The target is lachrymatory factor synthase from Aristolochia.

Target sequence: MAEKLAVAKWEGKASAKVLGVSADQIWSLLRDFAAIHKWIPNLDSSDIIEGESEKIGCVRFNAGPPLPGSQDPSYAKEKLIGMDPGHRSFTYQVLDNNIGFDYYVGTITVSPDGDDACTIHWSYEAEPMQGWTNEQILEYVALEVETMAKRMGEALKAE

Starting minibinder: SALEEAFAYARLIKDDDGDSEGKREAVSILREVNPPQLSIVLEFRAELFDDEDAKRAAEKLREDGDPEEALEILEEN

Here is the predicted structure of the unmutated complex.
Amino acid sequence: MAEKLAVAKWEGKASAKVLGVSADQIWSLLRDFAAIHKWIPNLDSSDIIEGESEKIGCVRFNAGPPLPGSQDPSYAKEKLIGMDPGHRSFTYQVLDNNIGFDYYVGTITVSPDGDDACTIHWSYEAEPMQGWTNEQILEYVALEVETMAKRMGEALKAE
Amino acid sequence: SALEEAFAYARLIKDDDGDSEGKREAVSILREVNPPQLSIVLEFRAELFDDEDAKRAAEKLREDGDPEEALEILEEN
């Protein structure tokens, strides 16, 4: 019954293509829940602090450098709330953090584009964040998925 | 908004290749965002376009917390 009618509805989706690698290759990197710091900027570390990696209910603690003007490292705890290896997809929810999220759920999915290319999709659902607009969050997510595609593609091709 | 224009900098300033007028225009836009947002934009620019000036500016901003010094790196180069 609890339609979240009072909950503001920011949502969006961005994607990036990776040439020369398969969806399974990208998924093998992406499914390692505590390796996210390798693939997106502004993270120094990611560690499982609750549960077991790749199991629903596990929580990763992501930490990055202090924001300018702050002495405290940036951080976010993120819980794995959905995992579908058959569709190369997982869903996470941001919990305790000091970077401004009140409610944010992200889903990352990898779809094949034949045998040697794939597309990474990153979608989100969130409540409005003070100081931002939904368009700005979408652009930020678009930049994150593009960075992920670049870094993962480079890492896989270097093997 | 200033942030939206700054994200456009992260993506599109490549058309101002070596052009000091384009860099000054981009810097004037970047001066209007707050330091955390500026840090985000510079990191993306450094990453996506291998922009050494953006990388140095981002590092300077992290070290000193002074956006004017970081922006000077962009203007001077």

All structures and binding outcomes here are computed predictions, and none has been measured.

Problem. What follows from changing Pro35 to Ile and Ser39 to Leu in the binder's third helix?

Solution. The mutant is predicted to bind about as well as its parent, the starting design, which is kept. Neither is placed reliably on the target, so there are no dependable contacts to compare.

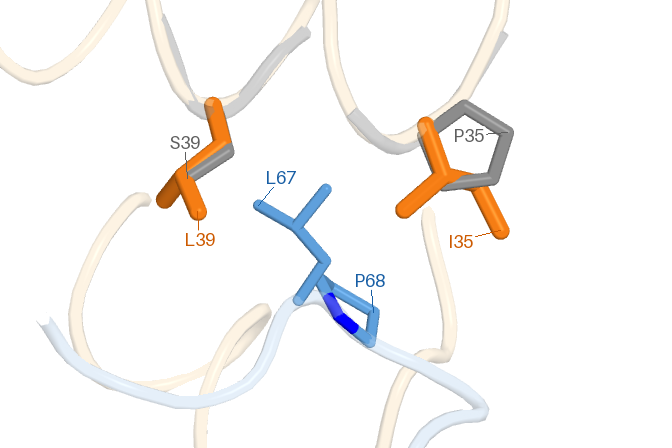
Pro35 to Ile and Ser39 to Leu with target Leu67 and Pro68, showing old side chains in gray, new ones in orange and target residues in blue. In every panel, a dashed line is a polar contact in that particular model; the description keeps to bonds found in a majority of the models.

Problem. How does the binder fare with Phe7 to Lys in helix 1 and Glu43 to Arg in helix 3?

Solution. It comes out behind in the prediction, and the parent stays. Both substitutions introduce positive charge, one at the expense of an aromatic ring, but the binding mode remains too uncertain to say which matters.

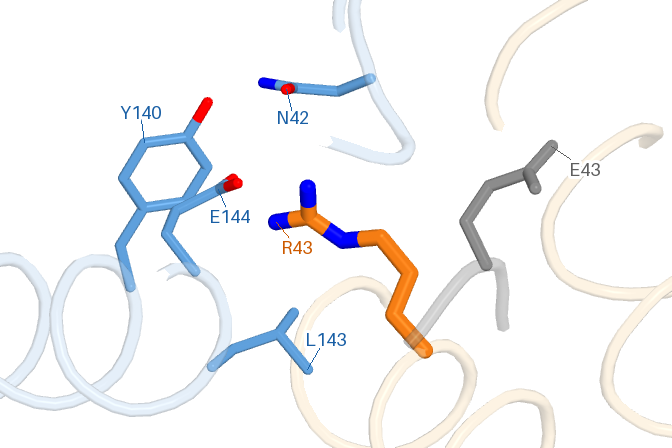
Glu43 to Arg, with target Asn42, Tyr140, Leu143 and Glu144.

Problem. Take Glu43 to Pro, Phe44 to Tyr and Leu48 to Phe in helix 3, with Leu61 to Gln in helix 4. What results?

Solution. The set is predicted to be damaging and is dropped. Proline can disrupt a helix, a possible cause, though again there is no trustworthy interface to inspect.

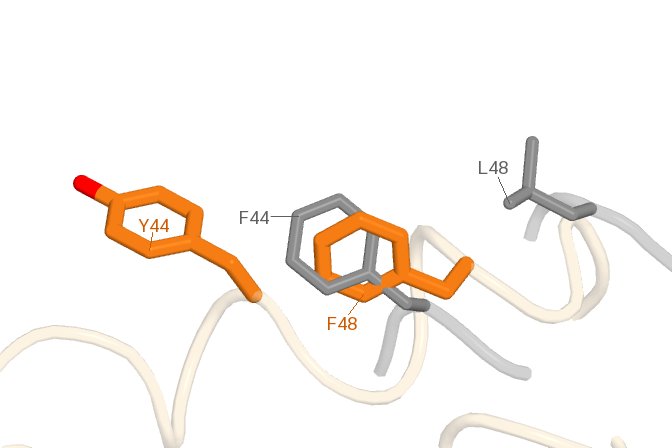
Phe44 to Tyr and Leu48 to Phe, with the old binder overlaid on the new pose and no target residue close enough to draw.

Problem. What do Pro36 to Gln and Glu43 to Val, both in helix 3, do?

Solution. This mutant is predicted to bind better and becomes the parent. A defined binding mode emerges, with Gln36 against target Leu67 and Val43 against target Pro41 and Asn42. A compact, uncharged valine plausibly suits that loop surface better than glutamate, while glutamine supplies a backbone NH that proline lacks. Their separate effects are unknown.

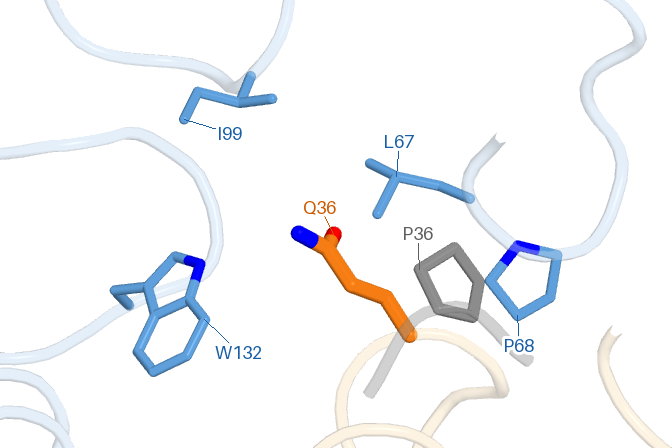
Pro36 to Gln, with target Leu67, Pro68, Ile99 and Trp132.

Problem. Consider Val27 to Ile in helix 2, Phe44 to Tyr and Glu47 to Ala in helix 3, and Asp66 to Ser in a loop. How do they compare with the parent?

Solution. Together they are predicted to be advantageous, and all are kept. Tyr44 preserves the ring's contacts with target Pro41, Tyr140, Leu143 and Glu144, and adds contact with Thr147 and a hydrogen bond to Asn42. Ala47 gives up a salt bridge to target Arg151 and rests on Pro41. Binder positions 27 and 66 make no lasting contact, while Gln36 gains a hydrogen bond to the backbone of target Ile99. The improved fit may outweigh the lost charge pair.

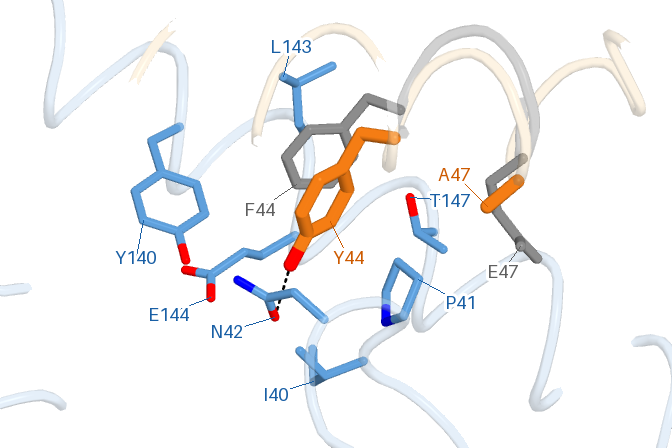
Phe44 to Tyr and Glu47 to Ala, with target Pro41, Asn42, Tyr140, Leu143, Glu144 and Thr147.

Problem. What is the effect of Lys23 to Phe in helix 2, Arg62 to Ala in helix 4 and Pro67 to Val in helix 5?

Solution. The mutant is predicted to bind worse and is set aside. Arg62 lies against target Pro65, whereas Ala62 forms a backbone hydrogen bond with target Gly69. The other two positions have no stable target contact, and the interface offers no clear explanation.

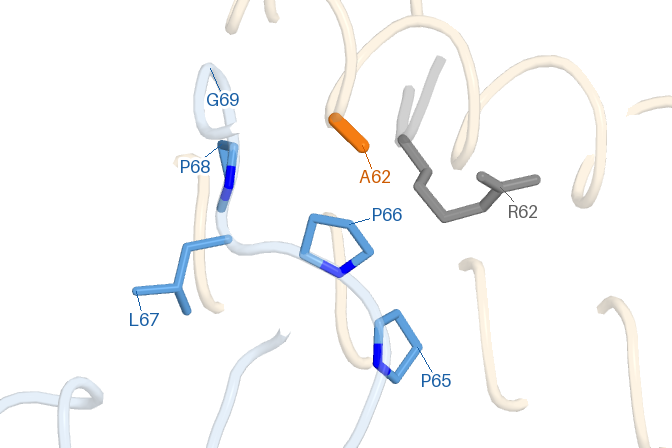
Arg62 to Ala, with the target segment from Pro65 to Gly69.

Problem. What if Lys23 to Phe and Arg62 to Ala are combined with Glu4 to Ala in helix 1?

Solution. This combination comes out ahead in the prediction and becomes the parent. Glu4 sits close to the like charge of target Glu135. Ala4 removes that likely repulsion and meets target Glu139, which also gains a hydrogen bond from binder Ser1. Ala62 contacts target Pro66 and bonds to the Gly69 backbone, while Phe23 stays clear of the target. Relative to the previous mutant, the difference could come from having Ala4, retaining binder Pro67, or both.

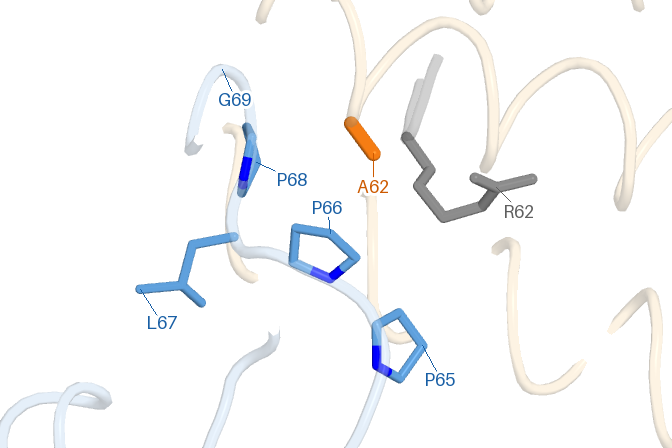
Arg62 to Ala, beside target Pro65, Pro66, Leu67, Pro68 and Gly69.

Problem. How do Ala54 to Tyr and Asp64 to Thr, both in helix 4, affect the design?

Solution. They are predicted to be damaging, so the parent stands. Position 54 makes no steady contact, and Thr64 loses the aspartate's faint touch on target Gly69. The effect may be indirect, since binder Ser1 and Ala4 lose target Glu139 and Phe7 leaves target Leu143.

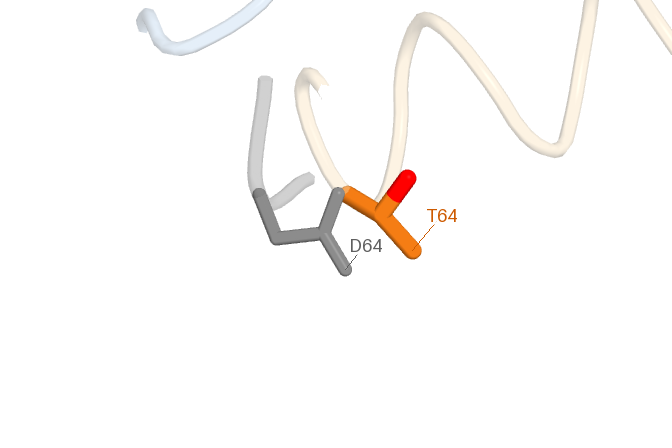
Asp64 to Thr, with no target residue near enough to show.

Problem. Now Asp64 to Thr joins Phe49 to His in helix 3 and Asn77 to Ser at the C-terminus. What happens?

Solution. Binding is predicted to be worse, and the mutant is discarded. None of the new side chains holds the target, yet the binder shifts, moving its Ser1 from target Glu139 to Gly131 and its Leu3 off target Gln136. Replacing phenylalanine might disturb the binder's own packing.

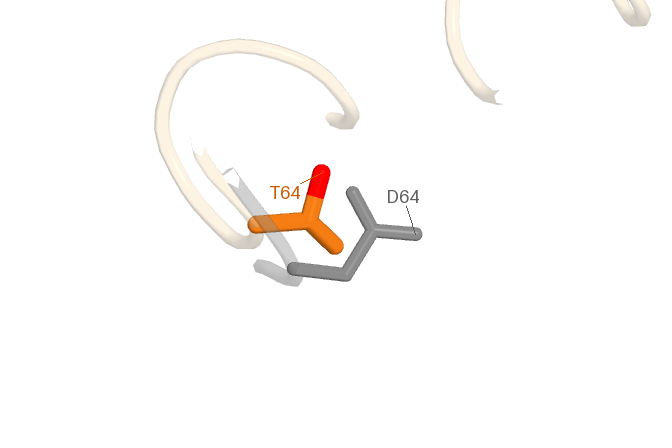
Asp64 to Thr, with the old binder overlaid on the new pose and no target residue in range.

Problem. What about Asp16 to Glu, in a loop, together with Ala54 to Tyr?

Solution. The pair falls behind in the prediction and is not kept. Neither position contacts the target consistently. Binder Tyr44 gains a hydrogen bond to target Glu144, but those from Ser1 to target Glu139 and from Gln36 to target Trp132 disappear. Tyr54 is common to two unfavorable mutants, which makes it a suspect, though it is never tested alone.

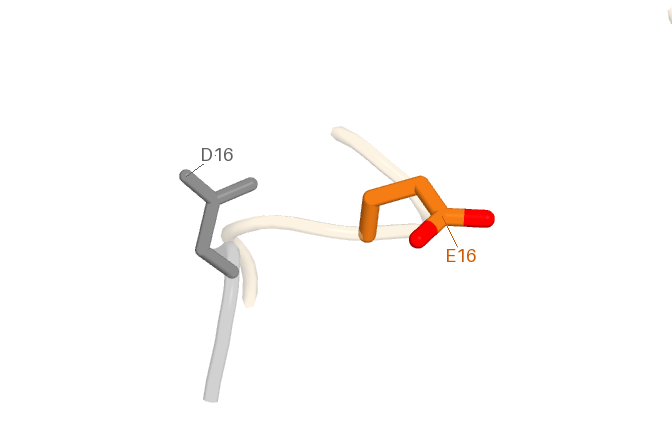
Asp16 to Glu, with the old binder overlaid on the new pose and no target residue nearby.

Problem. How does the design respond to Phe7 to Ile in helix 1 and Gly65 to Phe in the loop after helix 4?

Solution. It is predicted to bind far worse, and the parent remains. The defined binding mode is lost altogether. In the parent, Phe7 spreads across target Glu139, Tyr140 and Leu143, and Gly65 grazes target Pro68 and Gly69. Isoleucine may cover too little of the first surface, or phenylalanine may crowd the second.

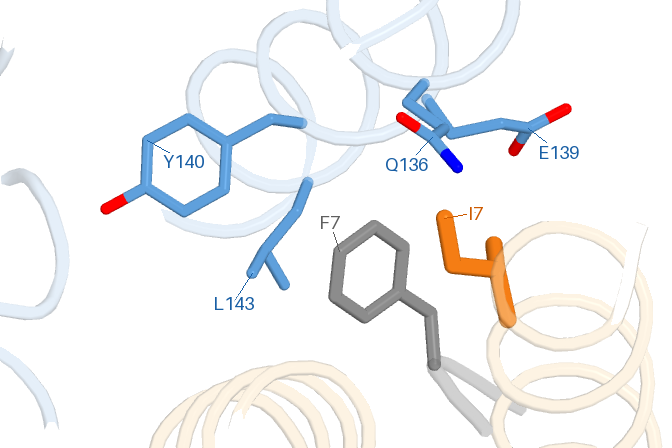
Phe7 to Ile, with target Gln136, Glu139, Tyr140 and Leu143.

Problem. What comes of Arg11 to Thr in helix 1 and Asp64 to Ser in helix 4?

Solution. The prediction puts this mutant ahead, making it the parent. Arg11 lies on target Leu143 and forms a salt bridge with Glu146, whereas Thr11 only brushes Leu143. Ser64, like the aspartate, just reaches target Gly69. The contacts do not explain the gain, but the salt bridge appears dispensable.

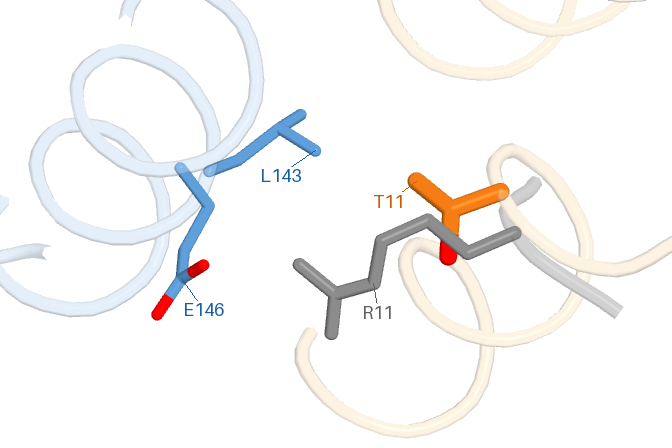
Arg11 to Thr, with target Leu143 and Glu146.

Problem. What is expected from Tyr44 to Phe in helix 3, with Leu61 to Val and Ala62 to Val in helix 4?

Solution. They are predicted to be severely damaging and are rejected. Phe44 still packs broadly, though no longer against target Asn42. Binder Leu61 and Ala62 make backbone hydrogen bonds to target Gly69, and Ala62 to Ser70 as well, all of which vanish with the valines. Branching next to the backbone may hinder this close approach, although the lost tyrosine hydroxyl could contribute.

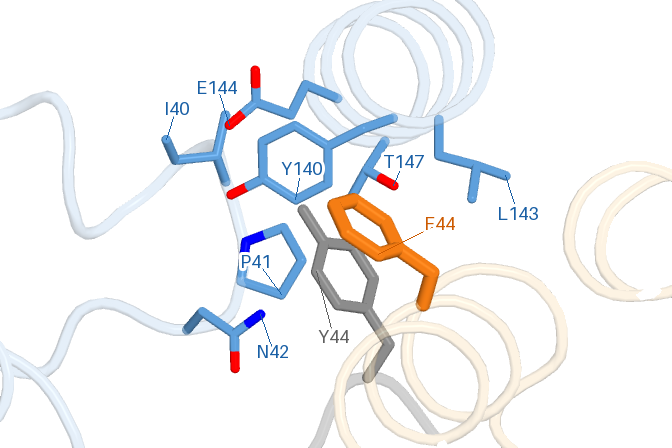
Tyr44 to Phe, with target Pro41, Asn42, Tyr140, Leu143 and Thr147.

Problem. Take Ala4 to Glu in helix 1, Asn34 to Gln in a loop and Ile40 to Tyr in helix 3. Where does this mutant stand?

Solution. It comes out far behind in the prediction, leaving the parent in place. Glu4 loses contact with target Glu139, consistent with repulsion, and Gln34 loses the hydrogen bond to the backbone of target Gly131. Binder Ile40 fits against target Trp132 and Tyr140. The larger tyrosine bonds to the Tyr140 backbone and reaches Leu143 but abandons Trp132, possibly a poor exchange.

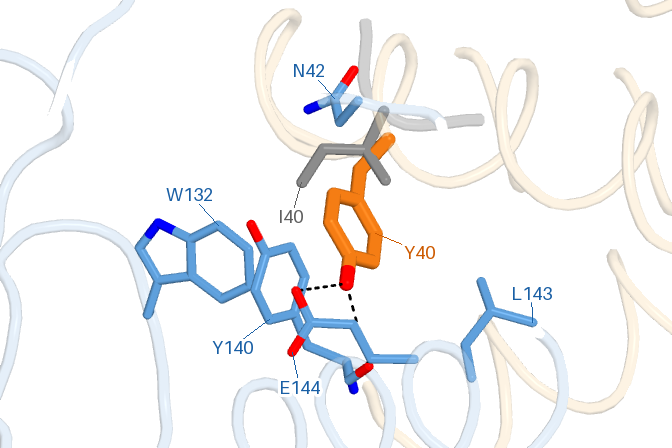
Ile40 to Tyr, with target Asn42, Trp132, Tyr140 and Leu143.

Problem. What do Ala47 to Lys in helix 3 and Gly65 to Ala in the loop after helix 4 do?

Solution. They are predicted to be tolerated, with no clear gain, so the parent is retained. Ala47 only skims target Pro41 and Arg151. Lys47 forms a salt bridge with target Asp44 and hydrogen bonds to the backbone of target Pro41 and Leu43, perhaps offset by the cost of desolvating and ordering a lysine. Ala65 keeps the glycine's light contacts.

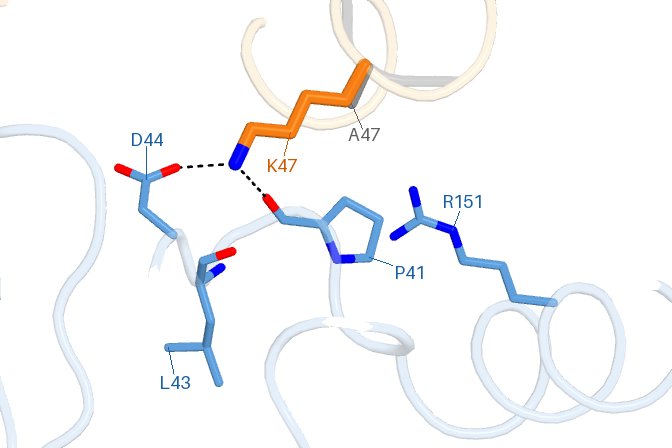
Ala47 to Lys, with target Pro41, Leu43, Asp44 and Arg151.

Problem. How do two loop substitutions, Ile13 to Pro and Asn34 to Thr, fare?

Solution. The mutant is predicted to bind better and takes over as parent. Position 13 has no steady target contact, and Thr34 trades the hydrogen bond to target Gly131 for a slight touch. The contacts do not account for the result, though proline might stiffen its loop in a useful shape.

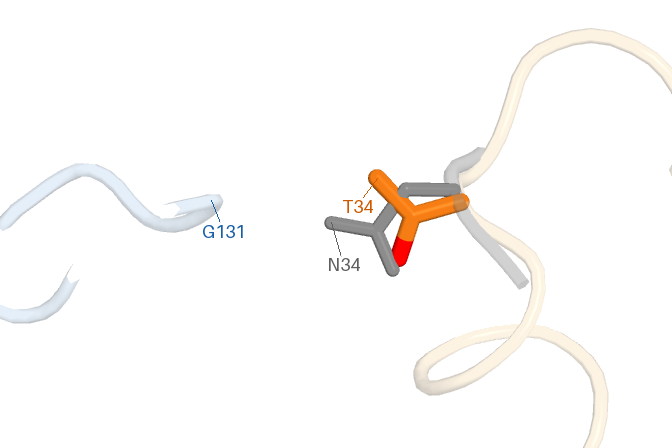
Asn34 to Thr, with target Gly131.

Problem. What happens with Thr11 to Arg in helix 1 and Asn77 to Ser at the C-terminus?

Solution. Predicted binding is much worse, and the parent is kept. Arg11 forms salt bridges with target Glu139 and Glu146, while Ser77 makes no stable contact. Elsewhere, binder Val43 leaves target Pro65, Ala62 leaves target Pro66, and Leu61 loses its backbone bond to target Gly69. Arginine may draw the binder away from that loop, but Ser77 also appears in an earlier unfavorable mutant and cannot be cleared.

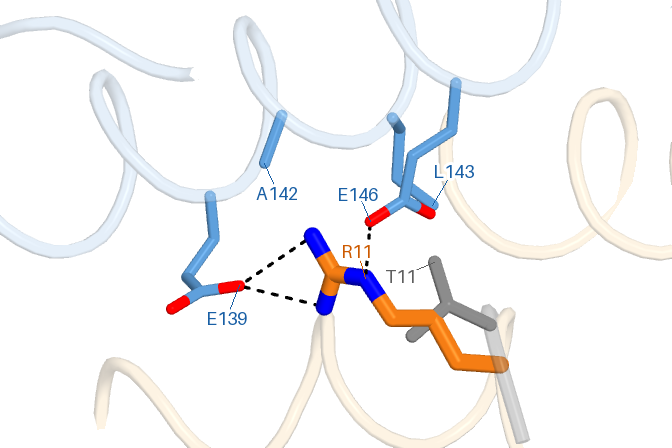
Thr11 to Arg, with target Glu139, Ala142, Leu143 and Glu146 and the old binder overlaid on the new pose.

Problem. What is the effect of Ile29 to Val in helix 2 and Gln36 to Arg in helix 3?

Solution. The two come out about level with the parent in the prediction and are not adopted. Position 29 stays off the target. Arg36 still lies against target Leu67 but lacks the hydrogen bond to the Ile99 backbone, suggesting that the packing matters more than that bond.

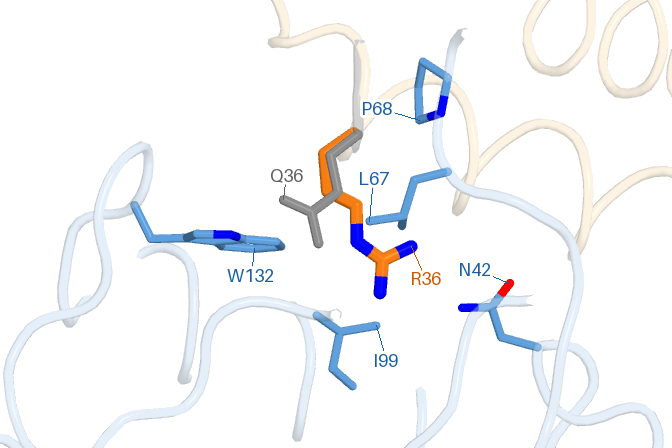
Gln36 to Arg, with target Leu67, Pro68, Ile99 and Trp132.

Problem. How do Ile40 to Leu and Leu48 to Phe, both in helix 3, compare with the parent?

Solution. They are predicted to be damaging and are dropped. Leu40 keeps target Trp132 and Tyr140 and adds Asn42. Phe48 presses on target Thr147, where leucine merely grazes Pro41, Thr147 and Arg151. No major contact is lost, so the cause is unclear, though shape may matter more than added contact.

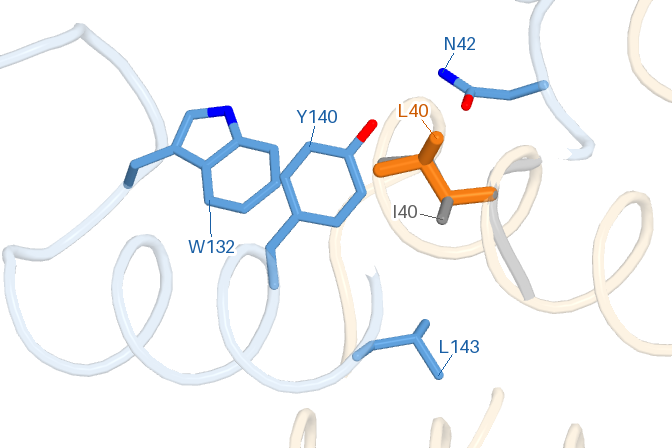
Ile40 to Leu, with target Asn42, Trp132, Tyr140 and Leu143.

The best design overall is the parent produced by Ile13 to Pro and Asn34 to Thr. It has a confidently modelled interface and is predicted to bind far better than the start.

Final sequence: SALAEAFAYATLPKDDDGDSEGFREAISILREVTPQQLSIVLVYRAALFDDEDAKRAAEKLAESGSPEEALEILEEN

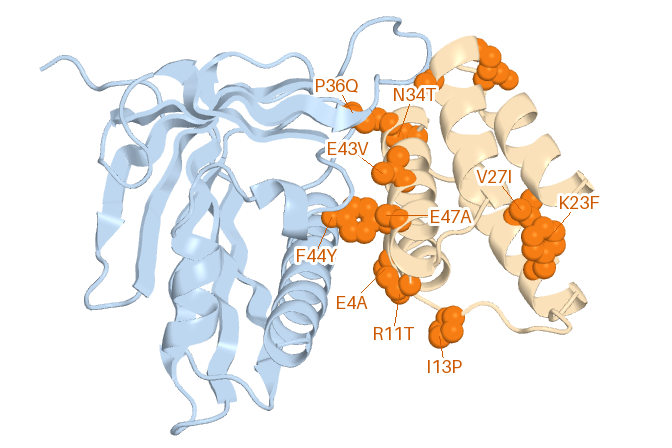
The final complex, with the target in pale blue, the binder in pale orange and side chains that differ from the start as orange spheres.

The predictions favor a binder that covers the target's helical face around Tyr140 and Leu143 while holding its loop from Pro65 to Gly69. In binder helix 1, they favor aromatic Phe7 over target Glu139, Tyr140 and Leu143, and a small, uncharged residue at position 4, where Ser1 also reaches target Glu139.

In helix 3, they favor a long side chain such as Gln36 against target Leu67, branched Ile40 against target Trp132 and Tyr140, compact Val43 by target Asn42 and Pro65, and the Tyr44 ring over target Pro41, Leu143 and Thr147. Binder Pro35 and Ser39 flank target Pro68, and Gln37 hydrogen bonds to target Gln136. In helix 4, Leu61 and small Ala62 bring the backbone within bonding reach of target Gly69.

The predictions disfavor mutants with an acid at binder position 4, a nonaromatic residue at 7, tyrosine or leucine at 40, valines at 61 and 62, or bulky rings at 48, 54 or 65, although each was tested alongside other substitutions. Mutants adding salt bridges from positions 11 or 47 show no predicted gain, so close, well-shaped packing appears the better priority.